The target is enterobactin synthase component D from Granulosicoccus. Its site combines a largely hydrophobic patch, formed by helices and a neighbouring loop, with a polar region rich in charged side chains.

Target sequence: MSTSLDPLQNPANGLSFAPEWAGTNIYLASQPVTDCVEALYPEERSVIAASAPLRQRTFSSGRRCARIALAEAGLPACVLARADDGSVCWPEGVVGSVSHTNDWAVSAVALRDMSEAASLGVDLERIQPLEAGVIKVVATASEQTELAMQGAKRWQATALFSLKESVYKCLRPSYGRFIGFKEVEICDIVSGKPHLSFCNEELSKHFRESEVQLRMAVTSDYVLSLAWLRNH

The starting design is a 75-residue minibinder: MKKEKIIEKLEKLAEKYGLEVEELDDFSFRVTYEKDGKVESFFLVLQLTDDDGDYRVIVDSDKGEILEVELNENE

Modelled complex:
């Protein structure tokens, strides 16, 4: 069992999903990464039949976590197959996302007709220092400048990385192409109310920046980020 | 592509090109090589492409562009 605290229950630095979440009708669940293979449907179990033990634990915990989130949305348990592109096959009318570290799984789901969300991305990352060279891969020049400012938070680079992961997962179903780290720029991370700009003309033709909503929470050990694309 | 397969490919390419590779954390690597008598390095970051742990390799440098292409190829 991980010694890490539940990413949904122990906010740090006053950043939390709970108050800002209540009006969205997006449902979150979390659980420890443990062996949940027995809880998988046969169709799900076949995906990981030849996988290493860690992948069996993270996959099965992720699927169980997703079913918990579905239950909170008032939906029955169902098979959550894996599409050819690696995405989860959600039930009709549902959008969702799953993420995990080695220790915790999280899932977000929403009913398309009863929420603002046309698509979702969620990402959970353990807070850790990042080498400057790694930051250069992830961050634009403007973002690197912000991360280098005196007073930057120890979680700030991790949050930037996590938000970009959530944005990609949120946008890829509509966009259909890979979105590299530097094709988007994230501002105002320290405030807890981040927003993005597109650094790529093709993205700007496809989406409006205001259609993408970002939220994040920071605990002592984790950053949890969420991106969703508004319905219109 | 799964991380294990990426690492396997990276080890083979490192031997082929005379590179040293150091895993820094769960999603990043430092690649070190010698050019014109000087030690140089660049960084690789794994970016998730799905909810289930498939990754794409992103490289910061023209120096690693060939490696980025080869690592992201399906076989």
């Amino acid at each position: 069992m991980s010694t890490s605290l539940d990413p949904l229950q122990n906010p740090a630095n006053g950043l939390s999903f709970a108050p800002e979440w209540a009006g969205t009708n997006i449902y979150l669940a979390s659980q420890p990464v443990t062996d949940c293979v027995e809880a998988l449907y046969p169709e799900e179990r076949s995906v990981i039949a030849a996988s290493a033990p860690l992948r069996q634990r993270t996959f099965s915990s992720g699927r169980r976590c997703a079913r918990i989130a579905l239950a909170e949305a008032g939906l029955p348990a169902c098979v959550l197959a894996r599409a050819d592109d690696g995405s989860v096959c959600w039930p009709e009318g549902v959008v969702g996302s799953v993420s995990h570290t080695n220790d915790w799984a999280v899932s977000a789901v929403a009913l398309r007709d009863m929420s603002e969300a046309a698509s979702l991305g969620v990402d959970l990352e353990r807070i850790q220092p990042l080498e400057a060279g790694v930051i250069k891969v992830v961050a634009t020049a403007s973002e690197q400048t912000e991360l280098a400012m005196q007073g930057a938070k120890r979680w700030q680079a991790t949050a930037l990385f996590s938000l970009k992961e959530s944005v990609y997962k949120c946008l890829r179903p509509s966009y259909g192409r890979f979105i590299g780290f530097k094709e988007v720029e994230i501002c105002d991370i320290v405030s807890g109310k981040p927003h993005l700009s597109f650094c790529n003309e093709e993205l700007s033709k496809h989406f409006r920046e205001s259609e993408v909503q970002l939220r994040m929470a920071v605990t002592s050990d984790y950053v949890l980020s969420l991106a969703w694309l508004r319905n219109h | 592509m799964k991380k294990e397969k990426i690492i396997e490919k990276l080890e083979k390419l490192a031997e082929k090109y005379g590179l040293e590779v150091e895993e820094l954390d769960d999603f990043s690597f430092r690649v070190t090589y010698e050019k014109d008598g000087k030690v140089e390095s660049f960084f690789l970051v794994l970016q998730l492409t799905d909810d289930d742990g498939d990754y794409r390799v992103i490289v910061d440098s023209d120096k690693g562009e060939i490696l980025e292409v080869e690592l992201n190829e399906n076989e």

All the structures and binding outcomes that follow are computed, and none has been measured. At the start, the binder's strands lie against target V134, V137, F178 and F181, while its acidic loop, D50 to D54, reaches target R55, R82 and K169. Each mutant carries substitutions in the binder and is compared with the parent, meaning the best design so far.

The first mutant combines F43L and I58P, and is predicted to diminish binding greatly. In the parent, F43 on strand 3 rests against target G133 and V134, and I58 on strand 4 meets target V137, F178 and F181. The mutant cannot be placed reliably on the target. Proline lacks the backbone NH used in strand pairing and leucine offers less surface than phenylalanine, so either could be responsible.

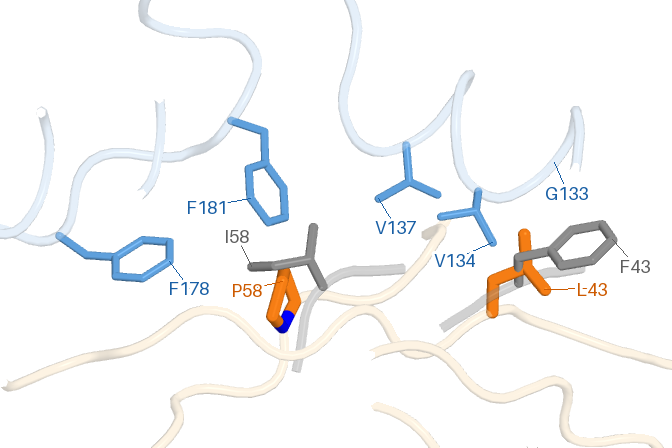
F43L and I58P beside target G133, V134, V137, F178 and F181, with old side chains in gray, new ones in orange and target residues in blue. The close-ups each come from a single predicted structure, whose polar contacts are dashed; the text counts only contacts that most of the models share.

Pairing R56L with D60E brings a predicted loss. R56, on strand 4, lies against target F178, whereas leucine finds no lasting partner. The loop residue D60 touches target K136 and V137, but the longer glutamate only grazes V137. Binder T49 also loses target F178, and binder I58 loses target V137. Thinner coverage of the hydrophobic patch may explain the result, though the two substitutions cannot be separated.

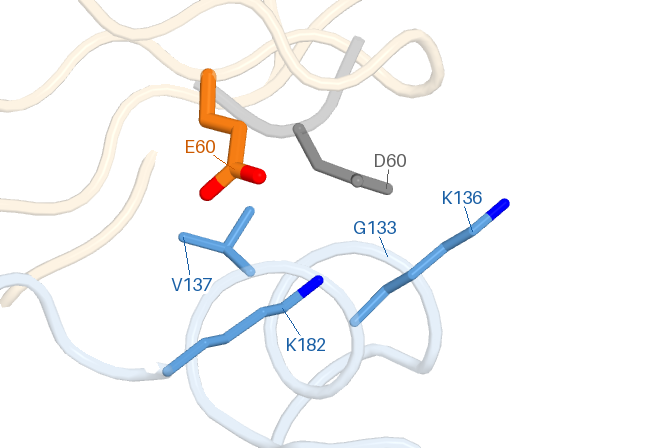
D60E with target G133, K136, V137 and K182.

D25L together with R56M gives a large predicted loss. The parent sets D25, on strand 1, against target Q128 and R56 against target F178, while the mutant has no dependable bound arrangement. Both mutants lacking R56 fare poorly, but each carries a second substitution, so the case for arginine is only suggestive.

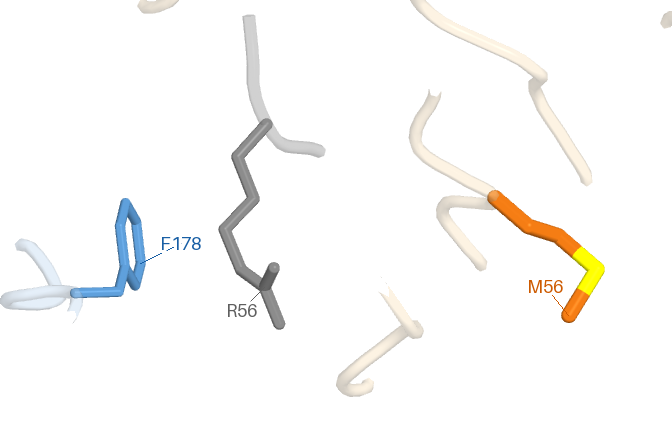
R56M overlaid on the parent's pose, next to target F178.

F43Y is predicted to boost binding. Tyrosine keeps the ring's contacts with target G133 and V134, and adds both packing and a hydrogen bond to target E131. Nearby, binder V45 picks up target V138. A ring tipped with a hydroxyl seems well suited to this border between nonpolar surface and a carboxylate. This mutant becomes the parent.

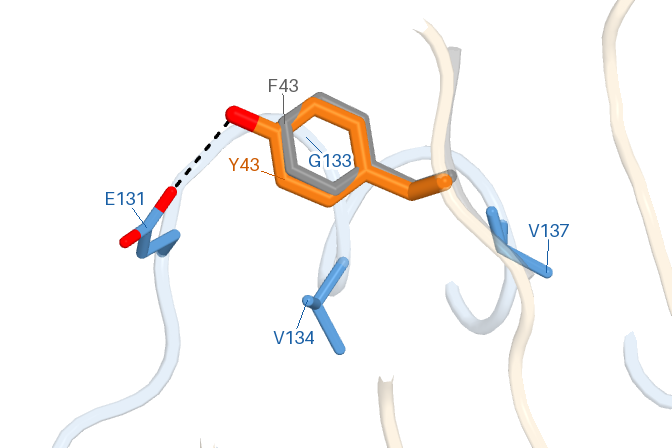
F43Y among target E131, G133, V134 and V137.

With D25W, predicted binding drops sharply. Aspartate sits against target Q128, but with tryptophan the model settles on no trustworthy complex. The bulky indole may not fit beside this target loop, a reading that also agrees with the earlier mutant containing D25L.

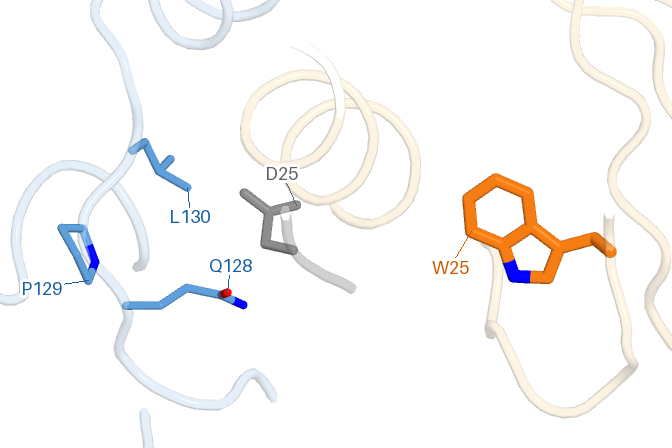
D25W superimposed on the parent's pose, with target Q128, P129 and L130.

L46R, on strand 3, produces a large predicted loss. Leucine only brushes target F161, E165 and F181, whereas arginine presses against F161 and forms salt bridges with target D123, E125 and E165. Other contacts appear too, although binder Y43 loses its hold on target E131. The contacts alone do not explain so large a loss. Stripping water from charged groups may cost more than the salt bridges repay, a reason to be wary of judging an interface by how busy it looks.

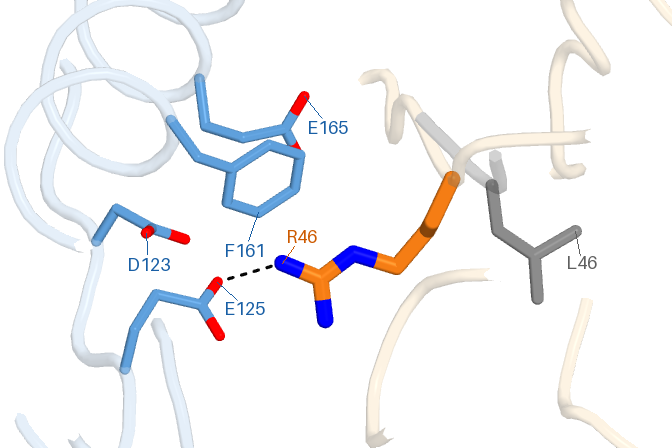
L46R with target D123, E125, F161 and E165.

On strand 1, L24Q is predicted to diminish binding severely. The parent's leucine leans on target E131, and the glutamine mutant has no reliable placement. Glutamine could in principle donate a hydrogen bond to that glutamate, but the shape or nonpolar character of leucine appears to matter more.

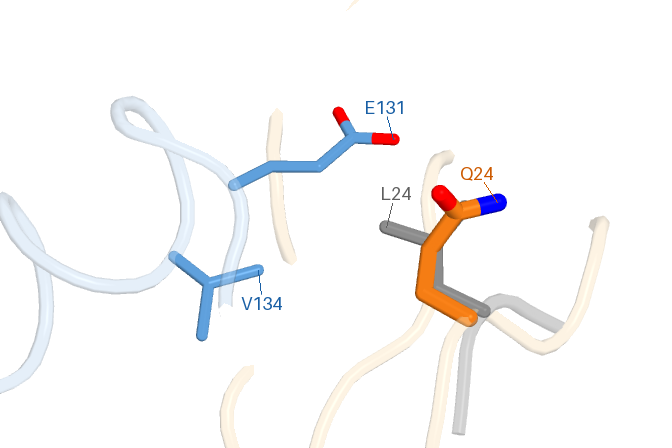
L24Q laid over the parent's pose, near target E131 and V134.

L24F, at the same position, also gives a large predicted loss. In place of the leucine contact with target E131 there is again no credible complex to inspect. Since phenylalanine is nonpolar too, hydrophobicity alone seems insufficient. Both results point to leucine's particular shape, which may matter at the interface or within the binder's own fold.

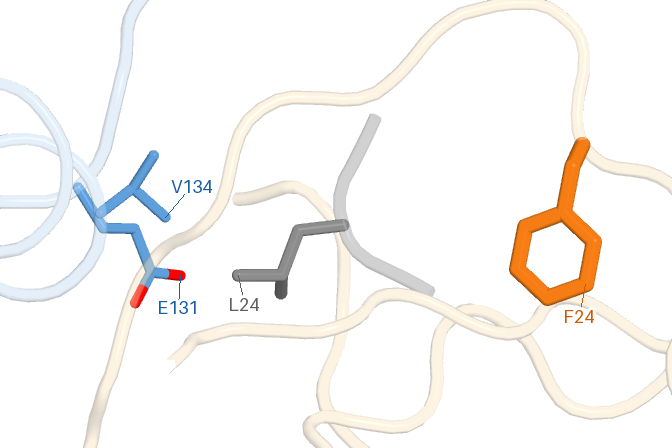
L24F overlaid on the parent's pose, beside target E131 and V134.

R30D, on strand 2, is expected to diminish binding greatly. Arginine forms a salt bridge with target E131, and the mutant's position on the target is uncertain. The likely reason is that reversing the charge turns an attraction into a repulsion.

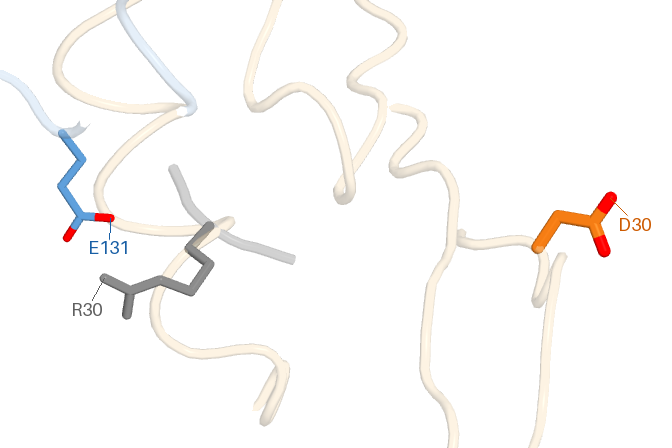
R30D placed on the parent's pose, with target E131.

In the acidic loop, D52S leads to a predicted loss. Aspartate makes a salt bridge with target R82, touches target F59 and has a backbone hydrogen bond to target R55. Serine instead turns to target G86 and bonds to its backbone. Binder D50 also loses its bridge to R82, and binder D51 its bond to the backbone of target V98. The negative charge probably helps to seat the whole loop beside these arginines.

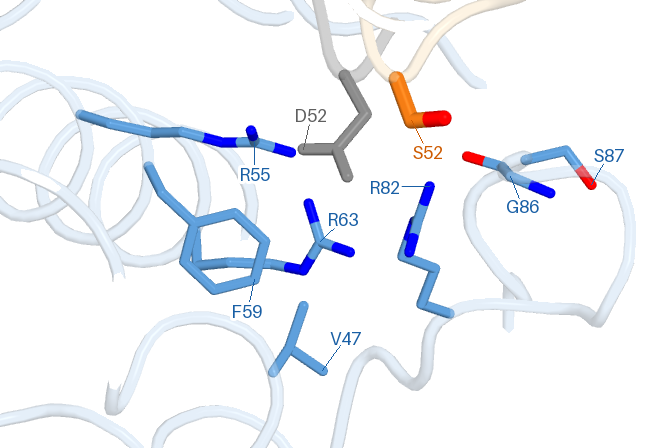
D52S with surrounding target residues, including R55, F59, R82 and G86.

D60A is predicted to diminish binding. In the current parent, D60 lies against target V137 and forms a salt bridge with target K182. Alanine cannot pair with the lysine and hardly reaches V137. Packing by binder Y43, V45 and I58 also thins, which suggests that the aspartate steadies this side of the interface.

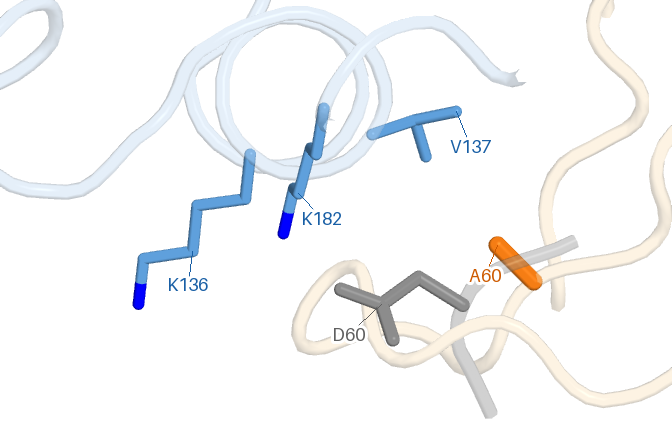
D60A near target K136, V137 and K182.

A predicted loss follows from Q47G on strand 3. Glutamine does two jobs here, lying against target F178 and F181 while hydrogen bonding to the backbone of target I179. Glycine retains only faint contact with target E165 and F181. Removing the side chain plausibly accounts for the result, and glycine's flexibility may loosen the strand as well.

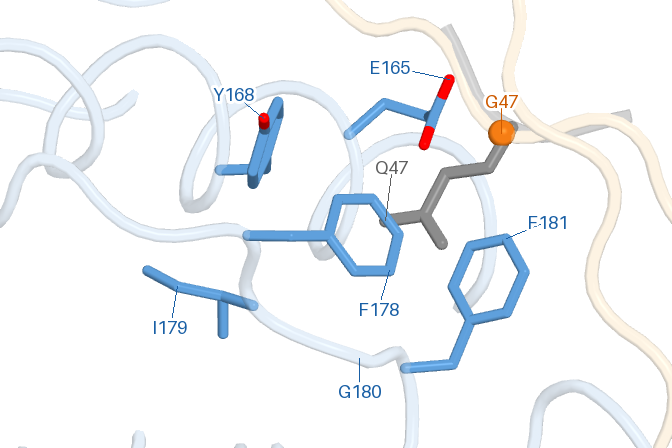
Q47G with target E165, Y168 and F178 through F181.

Next door, L48S yields a predicted gain. Leucine rests against target E165 and bonds to it through the binder's backbone. Serine keeps that backbone hydrogen bond and adds one from its side chain. A small hydroxyl is probably a better neighbour for a carboxylate than a branched hydrocarbon is. The parent now carries F43Y and L48S.

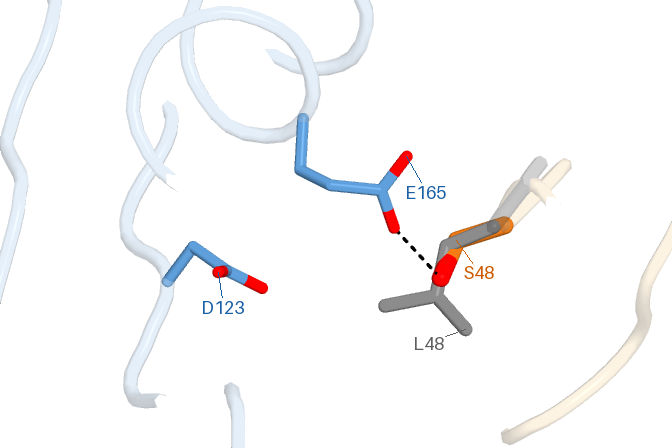
L48S beside target D123 and E165.

For D60V, the predicted loss is large. The parent's aspartate touches target V137 and pairs with target K182, whereas the valine mutant has no well-defined binding position. Like alanine, valine gives up the charge. Its branching close to the backbone may also strain the loop, which could explain why it fares worse.

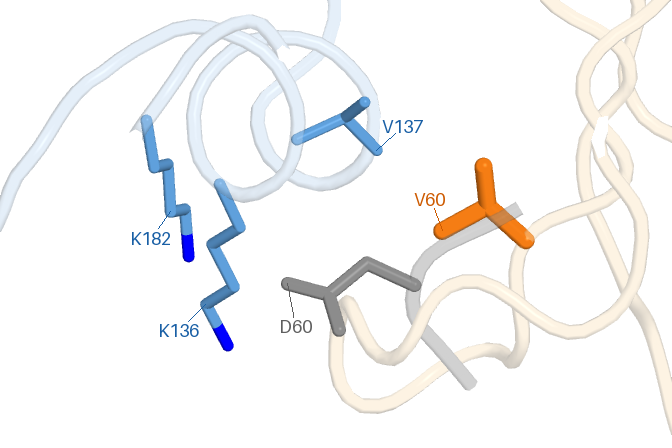
D60V with target K136, V137 and K182.

V59T, in the same loop, is predicted to boost binding. Valine has no persistent contact with the target, and threonine merely skims target V137, so the contacts offer little explanation. A polar group of similar shape may simply suit the loop better. V59T is carried forward into the parent.

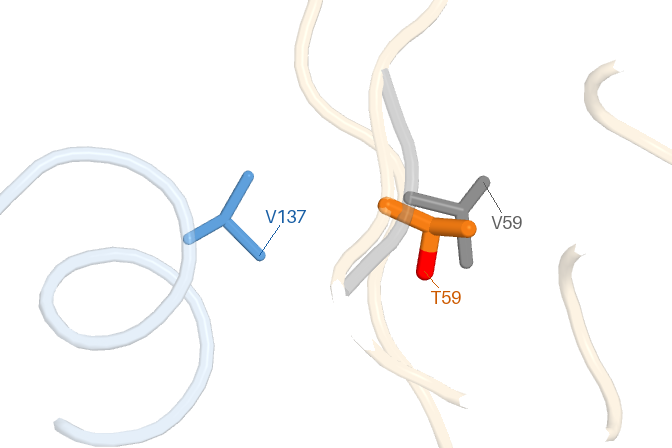
V59T next to target V137.

S48L restores the original leucine and gives a predicted loss. The backbone hydrogen bond to target E165 survives, but plain packing replaces the side-chain bond. Seeing the same preference in both directions, now with T59 present in the binder, strengthens the inference that the hydroxyl is useful. The parent keeps serine.

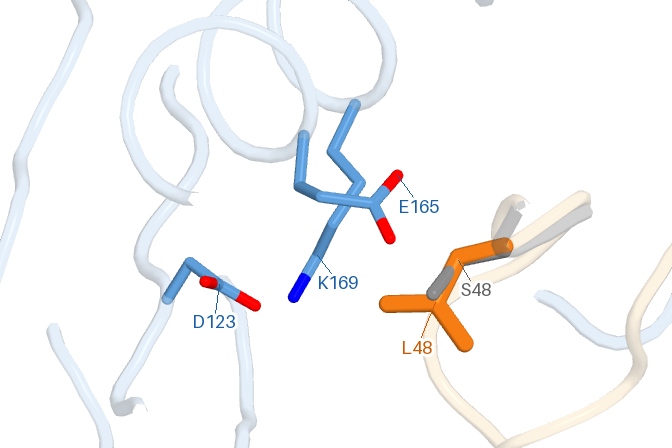
S48L with target D123, E165 and K169.

Combining D25T with Y55K brings a predicted gain. D25 only grazes target Q128 and L130 in this parent, while threonine settles against Q128. Position 55, on strand 4, makes no sustained target contact as either tyrosine or lysine. Elsewhere, binder F27 gains target E125, binder V45 loses target V134, and binder D52 trades a salt bridge with target R63 for one with target R55. Compact, polar threonine may fit where leucine and tryptophan seem not to, but K55 could equally act through the binder's fold. Both substitutions are kept.

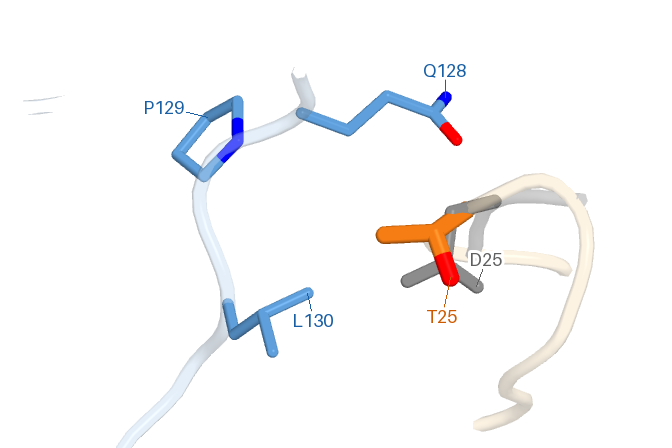
D25T beside target Q128, P129 and L130.

The best design overall carries D25T, F43Y, L48S, Y55K and V59T. It shows a large predicted gain over the start, and its interface is modelled with confidence.

Final sequence: MKKEKIIEKLEKLAEKYGLEVEELTDFSFRVTYEKDGKVESFYLVLQSTDDDGDKRVITDSDKGEILEVELNENE

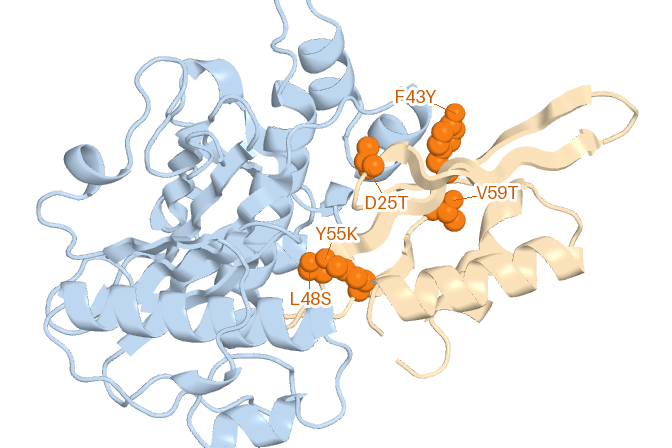
The whole final complex, with the target in pale blue, the binder in pale orange and side chains that differ from the start as orange spheres.

Against this target, the predictions favor a binder that covers the hydrophobic patch and matches the polar groups around it. Binder V45 and I58 supply nonpolar surface for target V137 and F181, while binder Q47 combines packing on target F178 and F181 with a hydrogen bond to the target's backbone. Target E131 is best served by leucine at binder position 24, arginine at 30 and tyrosine at 43, and target E165 by serine at 48. Aspartates are favored at binder position 52, facing target R55 and R82, and at 60, facing target K182. Threonine is preferred at binder position 59 for unclear reasons, while T25 and K55 are supported only as a pair.

The predictions argue against removing those aspartates, placing a negative charge opposite target E131, stripping the side chain from binder position 47, or pushing arginine from position 46 into the target's acidic cluster. They also disfavor a bulky hydrophobic residue at binder position 25, glutamine or phenylalanine at 24 and, less certainly, proline at 58 or the removal of R56.